Interface mutations in an antibody Fv designed against a mung bean lipid transfer protein

A binder to this site must cover a largely nonpolar surface of prolines, isoleucines and leucines while accommodating two arginines and the exposed backbone of several loops. The target is phosphatidylglycerol/phosphatidylinositol transfer protein DDB_G0282179 isoform X2 from Vigna radiata var. radiata. All structures and effects on binding described here are computed rather than measured.

Target sequence: MEILSSKFFFFSTLCLLCAFTNAAEIRYCDENADYEVSVKGVEISPDPPVRGQPVTMSIDANTVDKLSNAKLVIGVVISGAYIPIETHDLCEVTSCPVSGGDFVITYSPVLFQIYPPARYTVQMKLLDGNNQLTCFEFDFTLALTWVV

Starting Fv: VH: EVQLQESGPSLVKPSQTLSLTCSVTGDSVDYSSWSWIRKFPGNKLEYMGYIFVNGFTIYHPSLKSRISITRDTSKNQYYLQLNSVTTEDTATYYCASNEWDVWGAGTTVTVSS VL: DIVLTQSPATLSVTPGDSVSLSCRASQSVDKYLHWYQQKSHESPRLLIKYASTLASGIPSRFSGSGSGTDFTLSINSVETEDFGMYFCQQYDYGIYTFGGGTKLEIK

Binder residues are labelled HC (heavy chain) or LC (light chain), and unlabelled residues belong to the target. Numbering is sequential along each chain and follows no antibody scheme. Each variant is built on and compared with the incumbent, the best design so far.

(1) HC F56R, in CDR-H2, is predicted to destabilize the complex. The phenylalanine lies against I83 and P84, a nonpolar patch that probably suits a ring better than a charged group. The arginine cannot be placed reliably, and the starting design is kept.

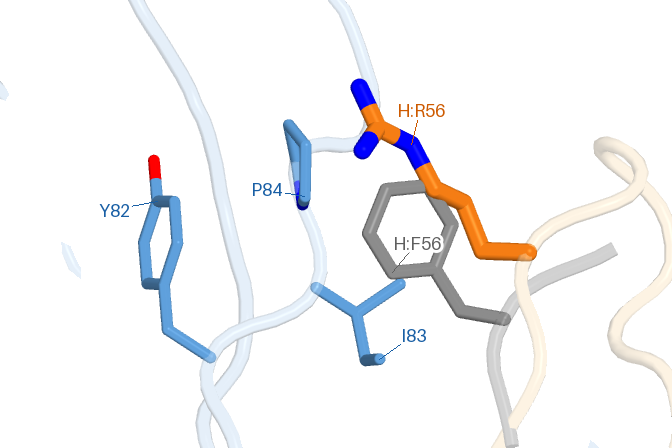
HC F56R beside Y82, I83 and P84, with the old side chain gray, the new one orange and target residues blue. The close-ups each come from a single predicted structure, whose polar contacts are dashed; the description keeps to bonds found in a majority of the models.

(2) LC Y91S with LC Y93R, both in CDR-L3, is disfavored by the calculation. In the incumbent, LC Y91 rests on P117, while LC Y93 has no consistent partner. Lost proline packing or the added charge could be responsible, but the variant's geometry is too uncertain to say.

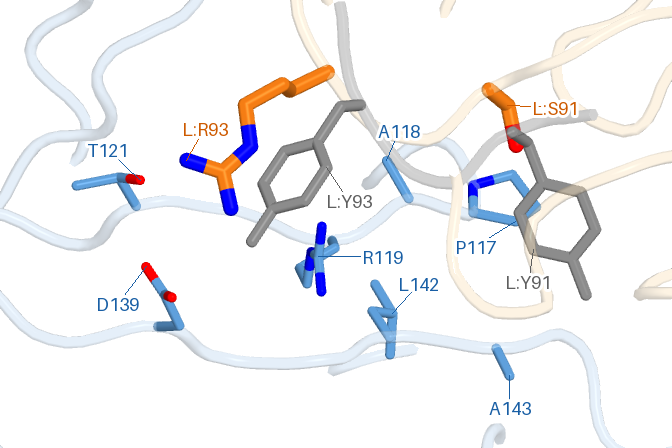
LC Y91S and LC Y93R, with target residues including P117, A118 and R119.

(3) With HC N98L, in CDR-H3, predicted affinity falls. The asparagine hydrogen-bonds to the backbone of I114 and Y115 and lies against Y115 and P116. Leucine is similar in size but cannot form these bonds, a plausible explanation although no dependable structure emerges.

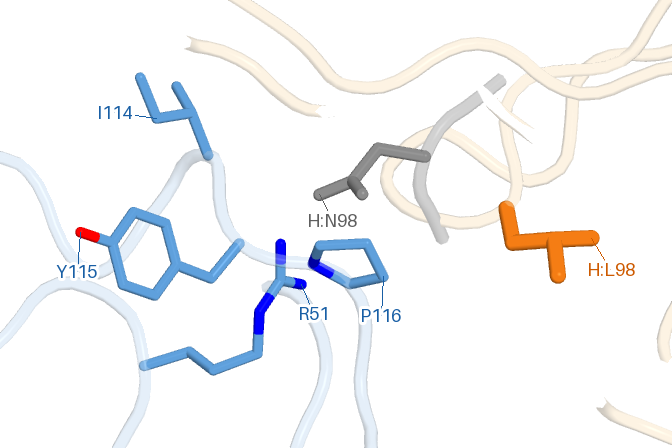
HC N98L near R51, I114, Y115 and P116.

(4) HC F56W and LC D92P together are predicted to destabilize the complex. The first enlarges the ring against I83 and P84; the second removes the acid that pairs with R119 and constrains the CDR-L3 backbone. The binding mode is unresolved, and neither mutation can be singled out.

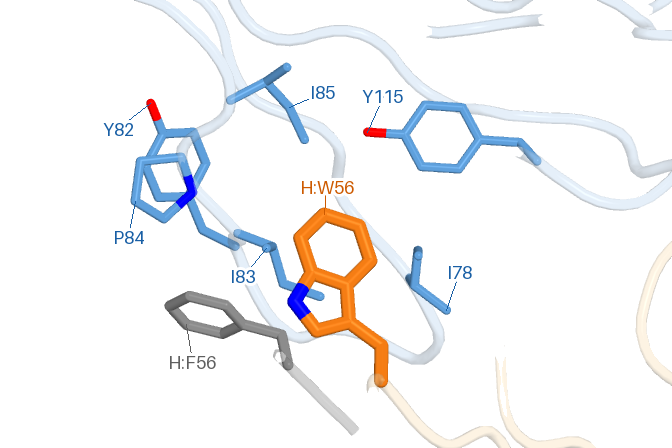
HC F56W among target residues including I78, I83, P84 and Y115.

(5) The calculation disfavors LC S56R combined with LC Y96R. LC S56, in CDR-L2, makes no persistent contact, whereas LC Y96, in CDR-L3, hydrogen-bonds to the P117 backbone. Loss of that bond is a possible cause, but neither arginine is positioned with confidence.

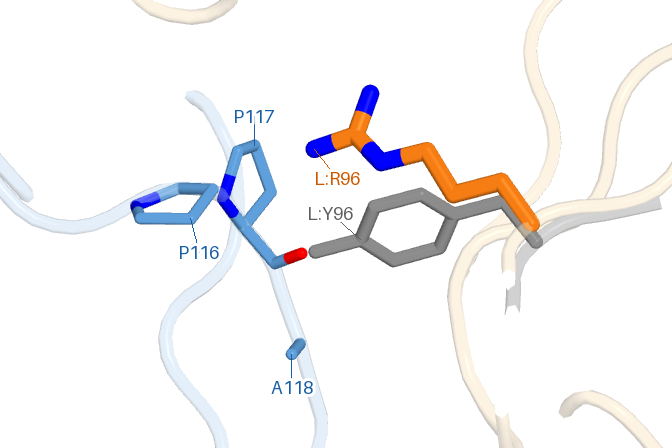
LC Y96R, laid onto the earlier design's pose, beside P116, P117 and A118.

(6) With LC Y32F and LC I95E, predicted affinity rises. In CDR-L1, LC F32 gives up a hydrogen bond to T141 but still lies against it and now reaches A143, which may suit a less polar ring. In CDR-L3, LC E95 only grazes S79, as the isoleucine does. Their contributions are not separated, and both pass into the new incumbent.

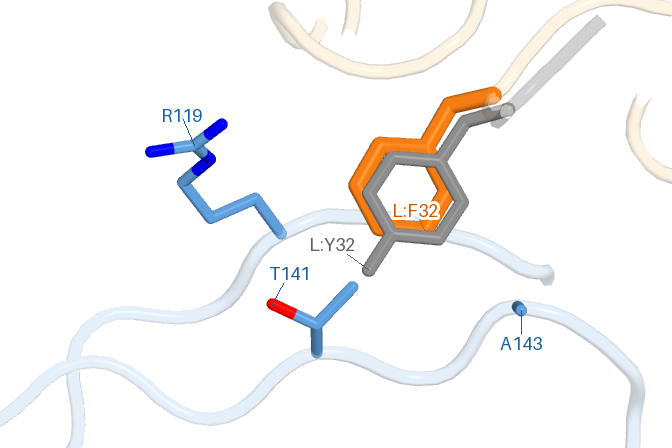
LC Y32F near R119, T141 and A143.

(7) LC D92K leaves predicted affinity about the same. The salt bridge to R119 gives way to a close approach of like charges, and LC Y50 loses contact with A143. However, the lysine lies along R119 and their backbones hydrogen-bond, which may compensate. The incumbent keeps its aspartate.

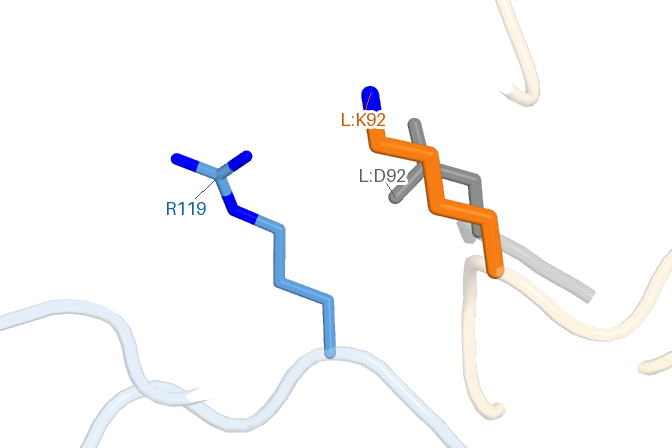
LC D92K beside R119.

(8) HC F52A with LC D92G is strongly disfavored by the calculation. In the incumbent, HC F52 of CDR-H2 sits among I83, Y115, P116 and Y120, a space alanine cannot fill. Since variant 7 tolerates losing the LC D92 salt bridge, the missing ring is the likelier cause. Glycine could also loosen CDR-L3, however, and no reliable model settles the matter.

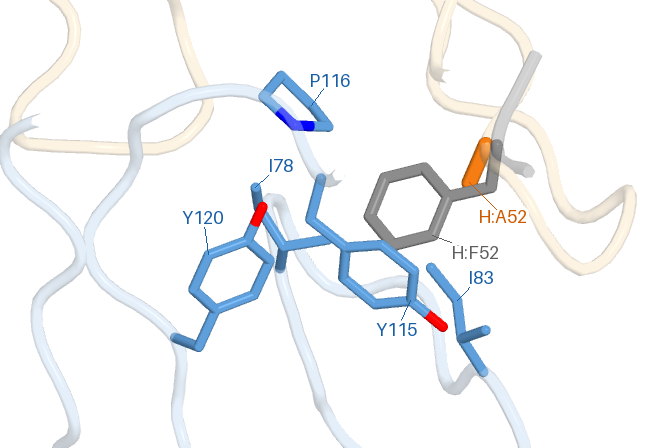
HC F52A, laid onto the earlier design's pose, among I78, I83, Y115, P116 and Y120.

(9) LC Y50F, in CDR-L2, is neutral in the calculation. Either ring lies against A143, suggesting that the hydroxyl adds little here. The mutation is not carried forward.

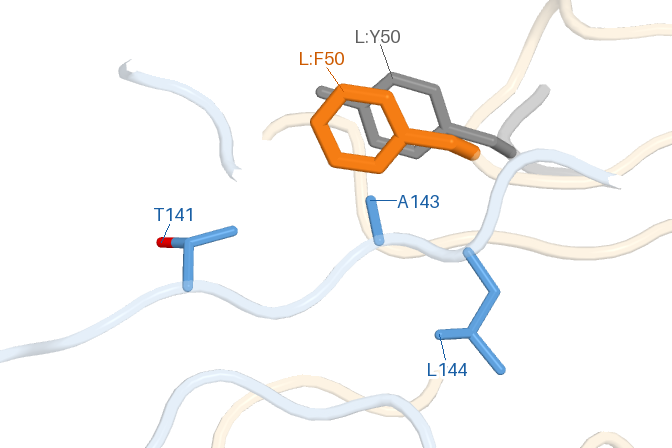
LC Y50F near T141, A143 and L144.

(10) HC E99T, in CDR-H3, makes little difference to predicted stability. Glutamate forms a salt bridge with R51 and touches T145, whereas threonine meets L144. The nonpolar contact may offset the lost ion pair, and the incumbent stands.

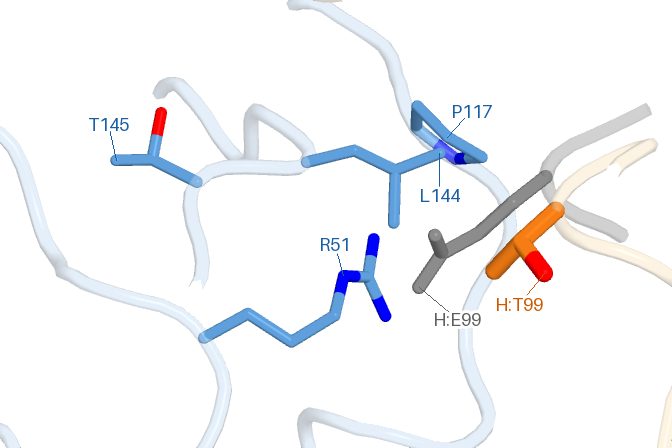
HC E99T with R51, P117, L144 and T145.

(11) HC S33F, in CDR-H1, is predicted to stabilize the complex greatly. The serine's hydrogen bond to the I114 backbone is lost, but P116 now meets an aromatic ring, generally a good partner for proline. The Fv also shifts: HC F52 leaves I83 and P116 and gains I114, HC Y50 leaves P116, LC F32 reaches P117, and the LC S28 backbone hydrogen-bonds to R119. The gain may reflect both the ring and this rearrangement. The variant becomes the incumbent.

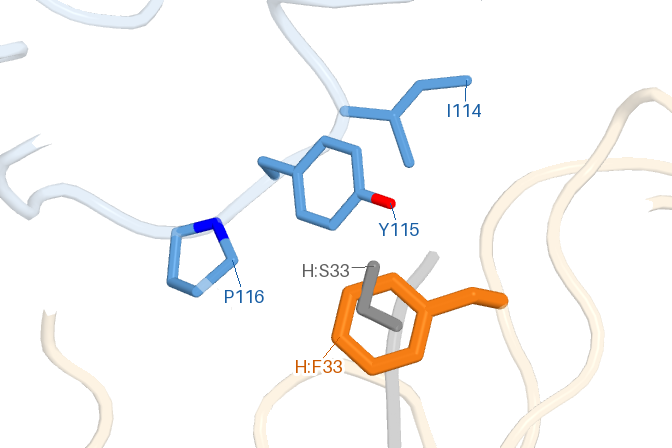
HC S33F beside I114, Y115 and P116.

(12) When HC E99T is paired with LC Y93R, predicted affinity falls sharply. The threonine again trades R51 for L144. In the current incumbent, LC Y93 lies against R119 and Y120 and shares a backbone hydrogen bond with R119; arginine replaces these contacts with a like charge near R119. LC D92 also loses its bond to the R119 backbone, and CDR-H2 loses contacts with L111 and I114. LC Y93R is the likelier cause, although HC E99T is shown to be neutral only before the shift.

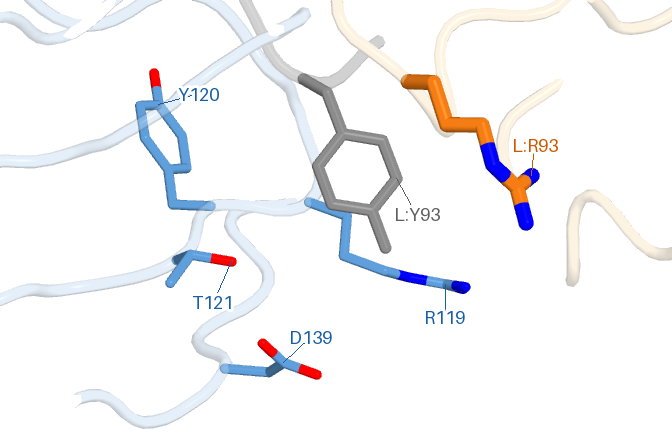
LC Y93R near R119, Y120, T121 and D139.

(13) HC V53I with LC Y93S is predicted to destabilize the complex. In CDR-H2, the isoleucine keeps I114 and exchanges L111 for Y115. The serine merely brushes A118, giving up the tyrosine's contacts with R119 and Y120. The Fv moves as well, and HC F52 loses I114 and Y115 while regaining I83. A need for the LC Y93 ring would fit variant 12, but the mutations are not separated.

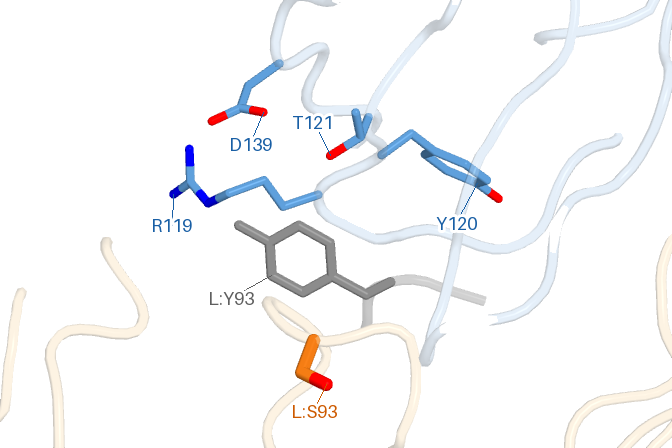
LC Y93S near R119, Y120, T121 and D139.

(14) HC N54H with LC Y91T is favored by the calculation. The local contacts do not explain why: HC N54, in CDR-H2, gives up a hydrogen bond to the P84 backbone, LC Y91 gives up packing against P116, and both replacements make only glancing contact. The benefit may come from a repositioning in which HC S32 hydrogen-bonds to R51 and HC F33 gains R51 and P117, at the expense of some CDR-H2 packing. Both mutations enter the incumbent.

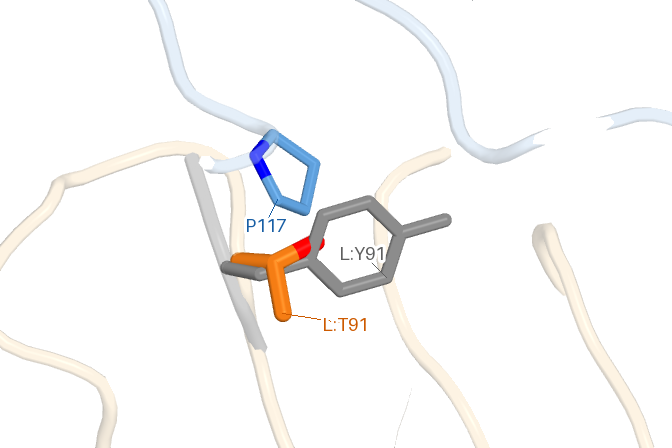
LC Y91T beside P117, with the old binder laid onto the new pose.

(15) With HC I58V and LC D30E, predicted affinity is essentially unchanged. The valine, in CDR-H2, keeps S79 and adds I78, while the longer acid in CDR-L1 reaches R119 to form a salt bridge. Loss of the hydrogen bond between the LC E95 backbone and S79 may cancel these additions. Neither mutation is retained.

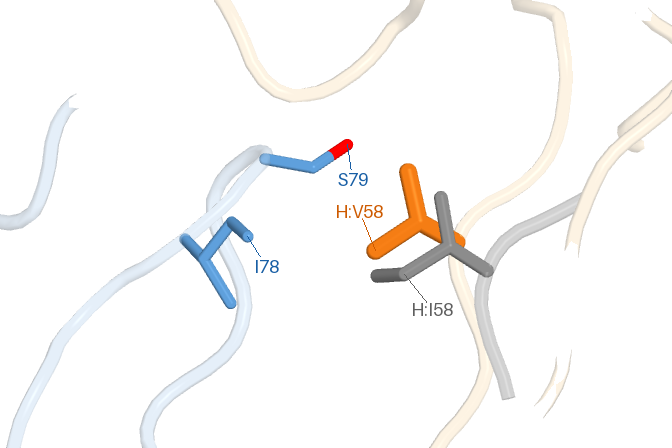
HC I58V beside I78 and S79.

(16) The calculation disfavors HC Y31R, in CDR-H1. The tyrosine covers I114, whereas the arginine finds no lasting partner. R51 also loses its packing with HC F33 and HC E99 and its hydrogen bond with HC N98, so the cost probably extends beyond the missing ring. The incumbent is kept.

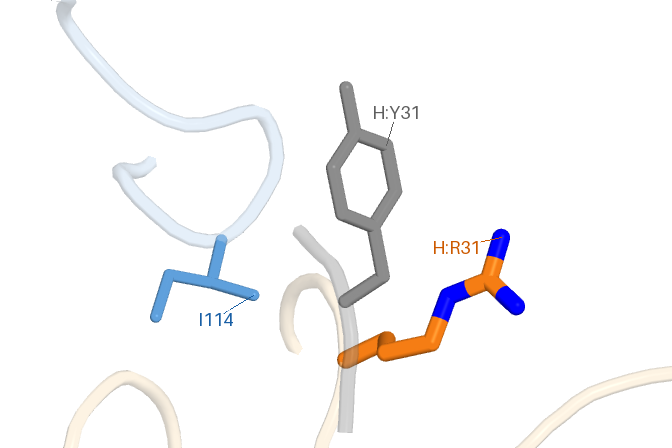
HC Y31R beside I114.

The best design overall is variant 14, which carries HC S33F, HC N54H, LC Y32F, LC Y91T and LC I95E. Its predicted affinity is far above that of the starting Fv, and its interface is modelled with confidence.

Final Fv: VH: EVQLQESGPSLVKPSQTLSLTCSVTGDSVDYSFWSWIRKFPGNKLEYMGYIFVHGFTIYHPSLKSRISITRDTSKNQYYLQLNSVTTEDTATYYCASNEWDVWGAGTTVTVSS VL: DIVLTQSPATLSVTPGDSVSLSCRASQSVDKFLHWYQQKSHESPRLLIKYASTLASGIPSRFSGSGSGTDFTLSINSVETEDFGMYFCQQTDYGEYTFGGGTKLEIK

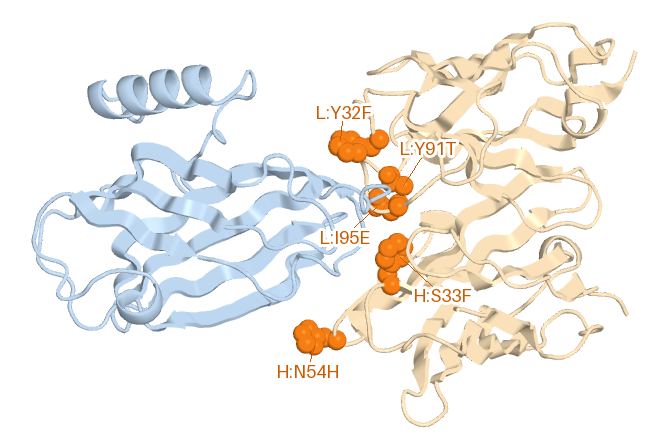
The final complex, with the target pale blue, the binder pale orange and side chains that differ from the start as orange spheres.

Against this target, the predictions favor aromatic coverage of the loop from I114 to P117 and of nearby I83. The clearest case is HC F33, which lies against both prolines and R51. Aromatic HC Y31 on I114 and HC F56 on I83 are each preferred to arginine, and paired mutations give less direct support to the rings of HC F52, LC Y93 and LC Y96. At HC N98, which finally hydrogen-bonds to R51, a polar amide is preferred to leucine. LC F32 with LC E95, and HC H54 with LC T91, are supported only as pairs.

HC E99 and LC D92 form salt bridges with R51 and R119, yet each tolerates a single substitution in an earlier design, and a variant with an extra bridge brings no predicted gain. The calculations argue mainly against shrinking HC F52 or LC Y93 and against exchanging interface aromatics for arginine, a change found only in disfavored variants.